# A nanobody against a RelE family toxin from Rothia

The binder covers a largely helical face of a type II toxin-antitoxin system RelE family toxin from Rothia, along with a neighbouring strand and loops. Exposed aliphatic side chains lie there among lysines and an acidic residue. All structures and binding effects described here are computed, and none has been measured.

Target: MKKYRVQLTKQATKDLDKIRRGSKKTFENISVHLLALKKYPTPQTPGNPLKVQELQGRNGFRIRVGQYRILYTVNENKILVEVFRVGPRGDVYKK

Starting nanobody: QVQLQESGGGLVQPGGSLRLSCAASGSTYPPDIMGWYRQDPGKGRELVALISISGAILYAGSVKGRFTISRDNAKNTVYLEMSSLKPEDTAVYYCNAARSDGLINGYEFWGQGTQVTVSS

Backbone model:
């Protein structure tokens, strides 16, 4: 089983900082899912404990963590997960 | 640097119970996330359960309802209470620890593993 490196964009880092200031428990819950993401980035991985779905109409995936979403892409050539947004459902789809 | 010491593995009959423990030491700050993975021979490690210092928990679907993860923050120790054990739970169980702020390109730490065998 591949172990992916997980990297955050500048925007996702700002997203997490905001969440951490608002709720340490929410930040830790998201962090638990990010740790699991190193092994389970796609829905096809057997035994995946994460609720991973492909994004519609664009490249990438999302994980549902309560009312929060983690949005990311996977680069199989680099074995890299890049998280580009984290936040409540309404916030992550607005840009 | 975090050092992880597992204990509590062994041989148990189907339907039985075991309690695994893992103590973390060797760091100025305790790990934010601790948990358990398991590995069949010749296969990669699969997640069993993770728990954060504030109590956020993630279970693998295959163990949810049968296994309970908990931690004692004063002792930097994580526990896995395993019940209703099945032969497919047979594996080497590895303790895992990480800091939440270091998860991204950060450091994970692993124990040496403890064998759990579920067999008659």
């Amino acid at each position: 089983m591949k172990k992916y490196r997980v990297q955050l964009t500048k925007q996702a880092t700002k997203d997490l900082d905001k969440i951490r200031r608002g709720s340490k428990k929410t930040f830790e819950n998201i962090s638990v899912h990010l740790l699991a993401l190193k092994k389970y980035p796609t829905p096809q991985t057997p035994g995946n404990p994460l609720k991973v779905q492909e994004l519609q109409g664009r490249n990438g995936f999302r994980i549902r963590v309560g009312q929060y979403r983690i949005l990311y892409t996977v680069n199989e050539n680099k074995i890299l997960v890049e998280v580009f947004r984290v936040g409540p459902r309404g916030d992550v789809y607005k840009k | 640097q975090v050092q992880l010491q597992e204990s509590g593995g062994g041989l148990v009959q189907p339907g039985g119970s075991l309690r695994l423990s893992c103590a973390a030491s060797g760091s100025t700050y305790p790990p934010d996330i601790m948990g358990w993975y398991r590995q069949d021979p010749g296969k990669g490690r699969e997640l069993v359960a993770l728990i954060s210092i504030s109590g956020a928990i993630l279970y693998a679907g295959s163990v949810k309802g049968r296994f309970t993860i908990s931690r004692d923050n004063a002792k930097n120790t994580v526990y896995l209470e395993m019940s209703s054990l099945k032969p497919e739970d047979t594996a080497v169980y590895y303790c895992n620890a990480a800091r939440s702020d270091g998860l991204i390109n950060g450091y994970e730490f692993w124990g040496q593993g403890t064998q759990v065998t579920v067999s008659s």

Numbering is sequential along each chain and follows no antibody scheme. At the start, the binder's CDR2 meets target Glu28, Asn29 and Val32, while CDR1 and CDR3 converge on target Ser31 and Leu35. Each round is compared with the parent, the best design so far.

## CDR3 and CDR2 along the helical face

Round 1 puts phenylalanine in place of Asn105 and aspartate in place of Gly106, a pair predicted to boost binding. Both original CDR3 residues only graze the target. Phe105 lies against target Ser31 and Leu35, with a backbone hydrogen bond to Lys38, while Asp106 makes no lasting contact. Binder Leu103 moves from Ser31 and Leu35 to target Leu8, Thr13 and Leu16. The loop appears to cover more nonpolar surface, although neither mutation is isolated. This design becomes the parent.

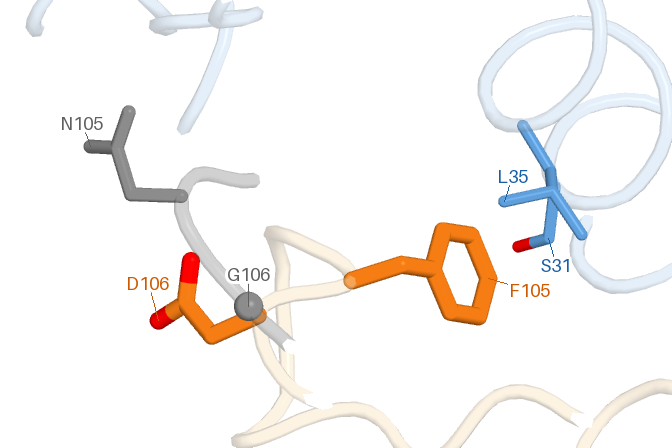
Phe105 and Asp106 (orange) in place of Asn105 and Gly106 (gray) near target Ser31 and Leu35 (blue), with the old binder superimposed on the new pose. Here and below, any dashes link polar atoms that lie close in one sampled model; the discussion ignores those that don't recur across predictions.

In round 2, tyrosine in place of Leu58 is predicted to diminish binding sharply. The CDR2 leucine rests on target His33, whereas the variant cannot be placed reliably. The ring may be too bulky, but no contacts are available to confirm this.

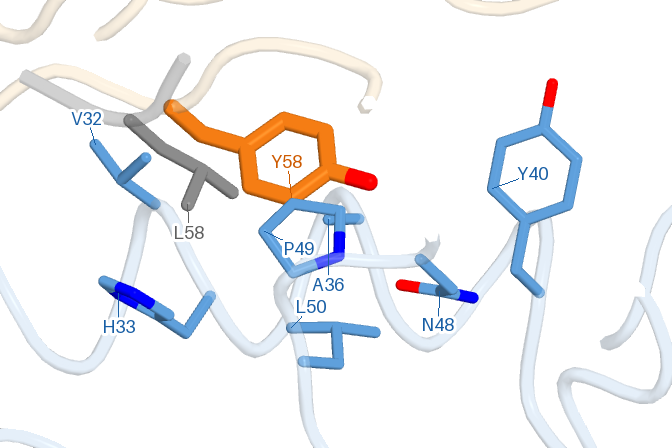
Tyrosine in place of Leu58, with target Val32, His33, Pro49 and nearby residues.

Round 3 combines threonine in place of Ser54 with serine in place of Phe105, and is predicted to diminish binding. Thr54 keeps the serine's hydrogen bonds to target Glu28 and also touches Lys24. Ser105 gives up target Ser31 and Leu35, and binder Leu103 leaves target Thr13 and Leu16. Loss of the ring is the likelier cause, though the effects are not separated.

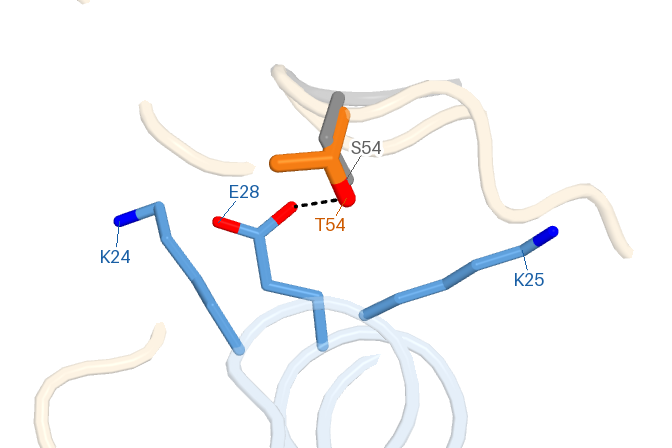
Threonine in place of Ser54, beside target Lys24, Lys25 and Glu28.

Predicted binding holds steady in round 4, with asparagine in place of Gly55 and valine in place of Ile57. Asn55 skims target Lys25 and Glu28, and Val57 skims Asn29. Both CDR2 positions are peripheral before and after, and the parent is retained.

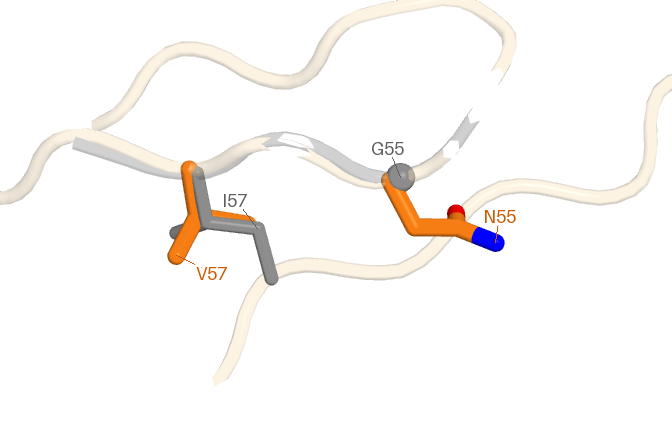
Asparagine in place of Gly55 and valine in place of Ile57, with no target residue close enough to draw.

Round 5, with asparagine in place of Tyr59 and isoleucine in place of Leu103, also leaves predicted binding about level. Either residue at 59 merely brushes target Pro49. Ile103 keeps target Leu8 and Leu16 and exchanges Thr13 for Phe27, suggesting that the two aliphatic isomers serve similarly. Neither mutation is kept.

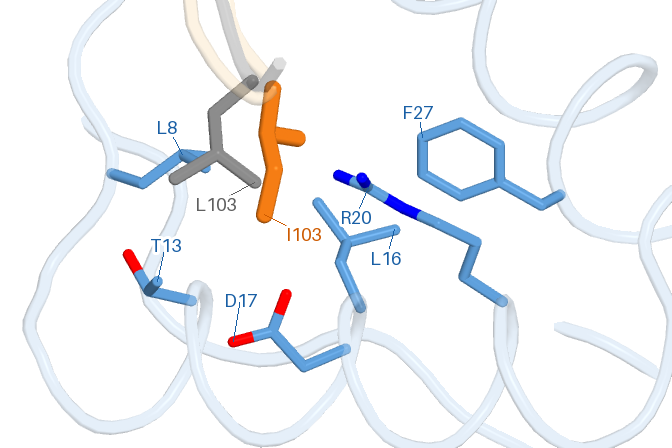
Isoleucine in place of Leu103, among target Leu8, Thr13, Leu16 and Phe27.

Tyrosine in place of Ser54, in round 6, is predicted to diminish binding. The ring leans on target Lys24 and Glu28, but the backbone and side-chain hydrogen bonds to Glu28 disappear. Added surface contact apparently does not repay that loss.

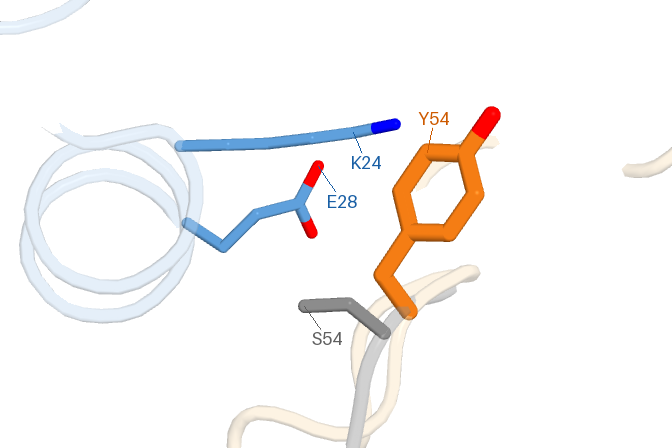
Tyrosine in place of Ser54, next to target Lys24 and Glu28.

Round 7 puts asparagine in place of Ser52 and is predicted to diminish binding greatly. The serine hydrogen-bonds to target Glu28. Asparagine does too, and also reaches Ser31 and Val32, but its neighbours suffer. Binder Ser54 loses its backbone bond to Glu28, binder Ile33 leaves target Ser31, and binder Leu103 leaves target Leu8. The larger side chain probably disturbs how the loops sit.

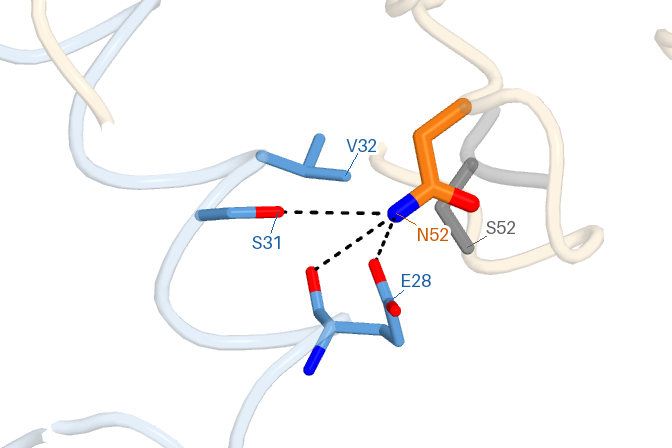
Asparagine in place of Ser52, with target Glu28, Ser31 and Val32.

## The CDR3 tip and the end of CDR2

In round 8, tyrosine in place of Leu103 is predicted to boost binding. It preserves the leucine's contacts with target Leu8, Thr13 and Leu16, adds Phe27 and Asp17, and hydrogen-bonds to the backbone and side chain of Asp17. A ring ending in a hydroxyl seems to suit this nonpolar patch with an acidic rim. The variant becomes the parent, carrying Tyr103, Phe105 and Asp106.

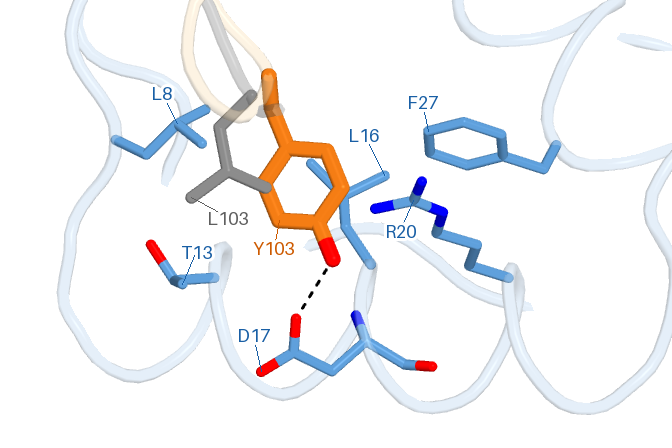
Tyrosine in place of Leu103, among target Leu8, Thr13, Leu16, Asp17 and Phe27.

Phenylalanine in place of Tyr59 makes little predicted difference to binding in round 9. Both rings only glance off target Pro49, so the hydroxyl appears dispensable. The parent stands.

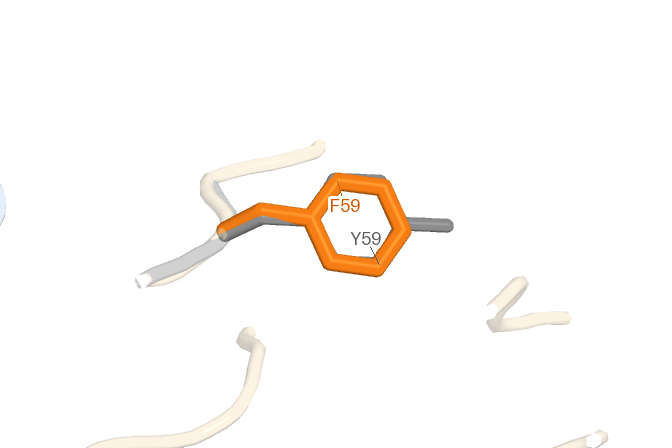
Phenylalanine in place of Tyr59, with no target residue near enough to show.

Round 10 puts leucine in place of Tyr59, again without appreciable change in predicted binding. The faint contact with target Pro49 persists without a ring, consistent with a position at the margin. This mutation is also set aside.

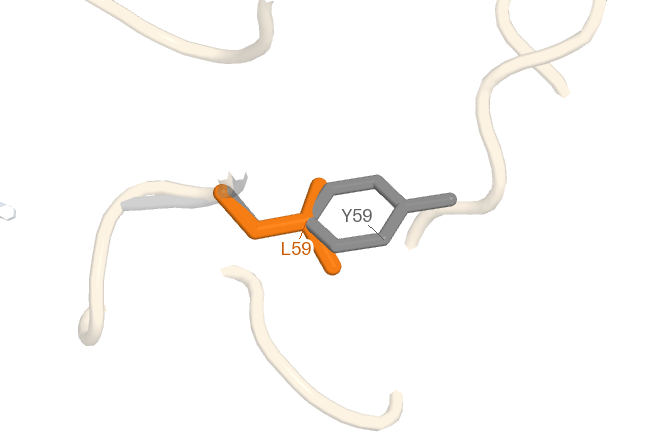
Leucine in place of Tyr59, with no target residue within drawing range.

With tryptophan in place of Leu58, round 11 is predicted to diminish binding severely. Both side chains meet target His33 and Pro49, so the contacts do not explain the drop. Together with the tyrosine result, it suggests little room for a large ring.

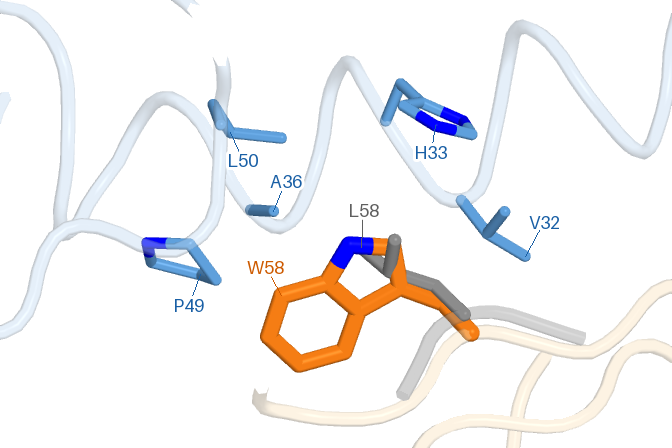
Tryptophan in place of Leu58, beside target Val32, His33, Ala36 and Pro49.

Round 12 puts arginine in place of Ser100, and predicted binding scarcely moves. The CDR3 serine has no persistent partner. Arginine reaches target Phe27 but brings its positive charge near target Arg20, while binder Leu58 loses target His33. Gains and costs may cancel, and the parent is unchanged.

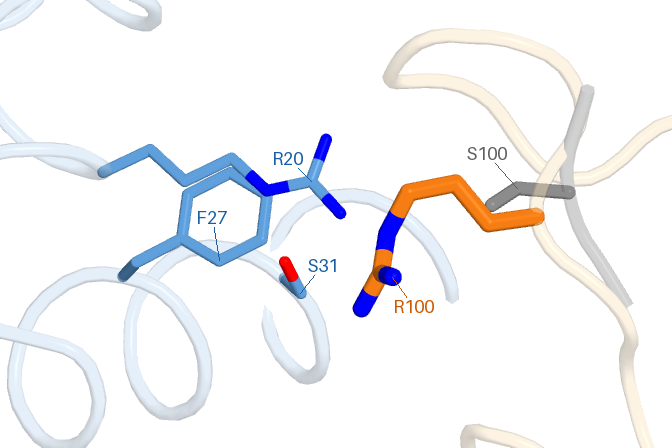
Arginine in place of Ser100, near target Arg20, Phe27 and Ser31.

## The CDR2 face and position 103

Glutamate in place of Leu50 and arginine in place of Leu58, together in round 13, are predicted to diminish binding steeply. In the parent, binder Leu50 covers target Val32 and Leu35, and Leu58 covers target His33 and Pro49. The variant has no dependable docked arrangement. Burying charges against this mostly nonpolar surface is plausibly costly, though either mutation could be responsible.

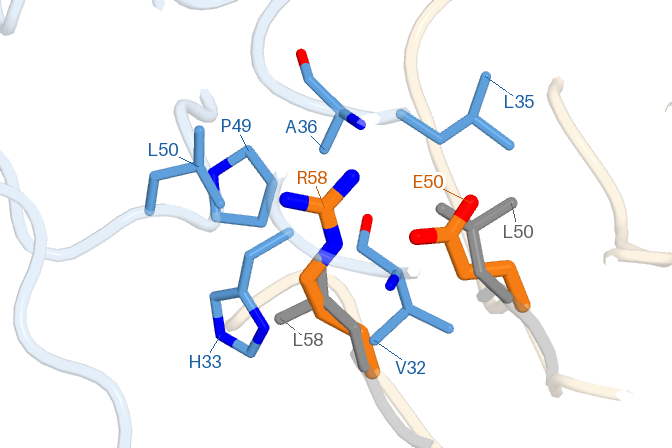
Glutamate in place of Leu50 and arginine in place of Leu58 near target Val32, His33, Leu35 and Pro49, with the variant superimposed on the parent's pose.

Round 14 pairs arginine in place of Ser54 with leucine in place of Tyr103, leaving predicted binding roughly unchanged. Leu103 stays in its patch but lacks the hydrogen bonds to target Asp17. Arg54 keeps the backbone bond to target Glu28 and forms a salt bridge with it, despite the like charge of target Lys24 nearby. That bridge may offset the loss of tyrosine, but arginine is not tested alone. The parent is kept.

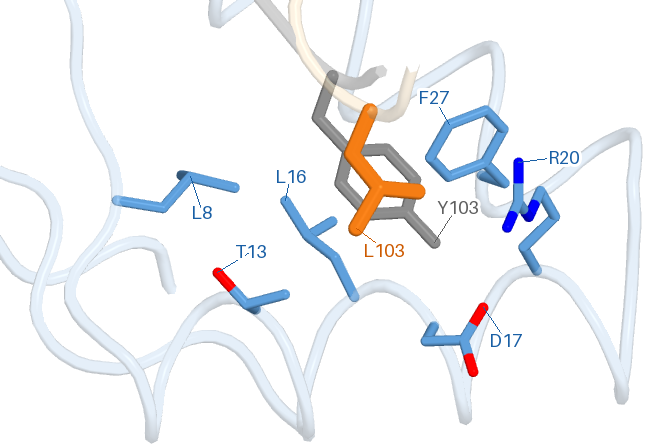
Leucine in place of Tyr103, with target Leu8, Thr13, Asp17, Arg20 and Phe27.

In round 15, serine in place of Ala56 with leucine in place of Tyr103 is predicted to diminish binding. Ser56 retains target Asn29 but loses the alanine's contact with Glu28. Leu103 gives up target Leu16 and Asp17, hydrogen bonds included. Reversing round 8 could account for the decline, leaving the serine's share uncertain.

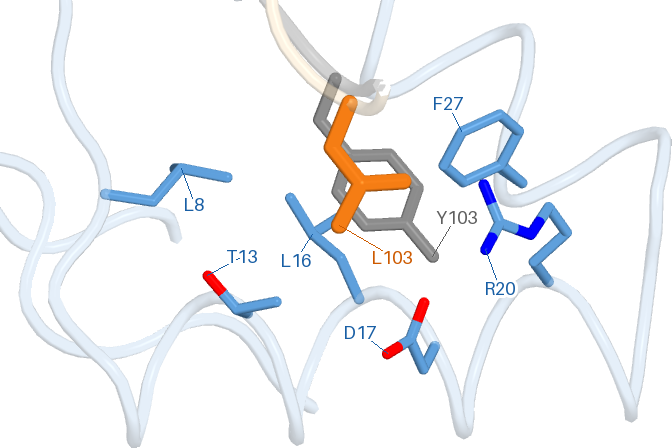
Leucine in place of Tyr103, with target Leu8, Thr13, Leu16, Asp17 and Phe27.

Round 16 puts tryptophan in place of Ser52, which is predicted to diminish binding drastically. The serine sits against target Glu28 and hydrogen-bonds to it, whereas the variant yields no trustworthy complex. As with asparagine, excess size is the probable problem.

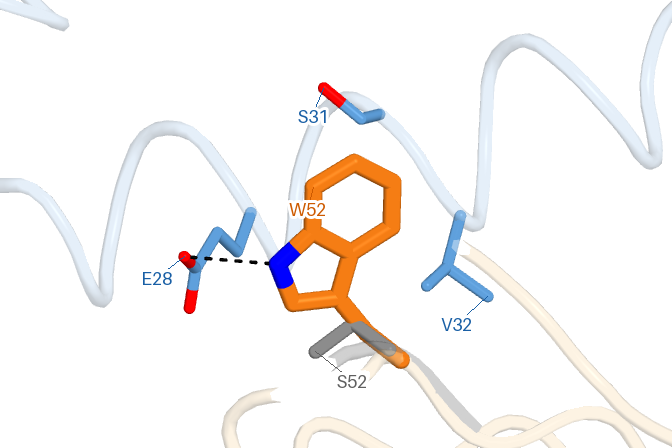
Tryptophan in place of Ser52, with target Glu28, Ser31 and Val32.

## The whole interface

The best design is that of round 8, with Tyr103, Phe105 and Asp106. Its interface is modelled with confidence, and it is predicted to bind far better than the starting nanobody.

Final nanobody: QVQLQESGGGLVQPGGSLRLSCAASGSTYPPDIMGWYRQDPGKGRELVALISISGAILYAGSVKGRFTISRDNAKNTVYLEMSSLKPEDTAVYYCNAARSDGYIFDYEFWGQGTQVTVSS

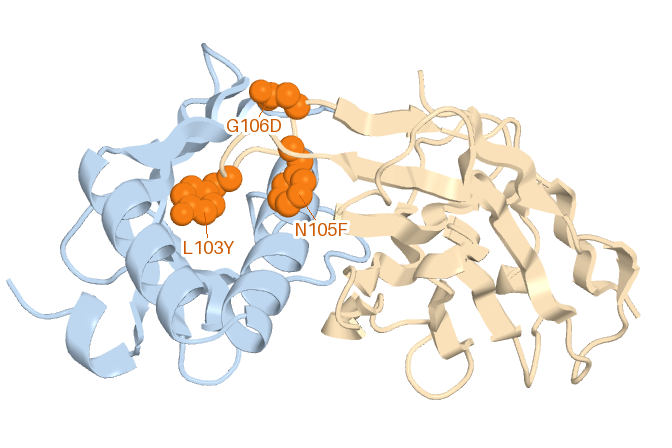
The final complex, with the target in pale blue, the binder in pale orange and side chains that differ from the start as orange spheres.

## What the target wants from a binder

The predictions favor aromatic residues in CDR3. Tyrosine at 103 covers target Leu8, Leu16 and Phe27 while bonding to Asp17. Phenylalanine at 105 covers target Ser31 and Leu35, although its support comes only from paired mutations.

In CDR2, they favor a small serine at 52 and a residue at 54 that keeps polar bonds to target Glu28. Leucines at binder positions 50 and 58 suit the surface around target Val32, Leu35 and Pro49. Other contacts persist without being tested: binder Ile33 on target Leu35, Ile104 on target Val6 and Leu8, framework Tyr37 and Leu47 on target Lys39 and Tyr40, and Glu108 in salt bridges with target Lys3 and Lys38.

Binder positions 55, 57, 59 and 100 appear tolerant but offer no predicted gain. The predictions argue against enlarging residue 52, placing tyrosine at 54 or large rings at 58, and charging 50 and 58 together.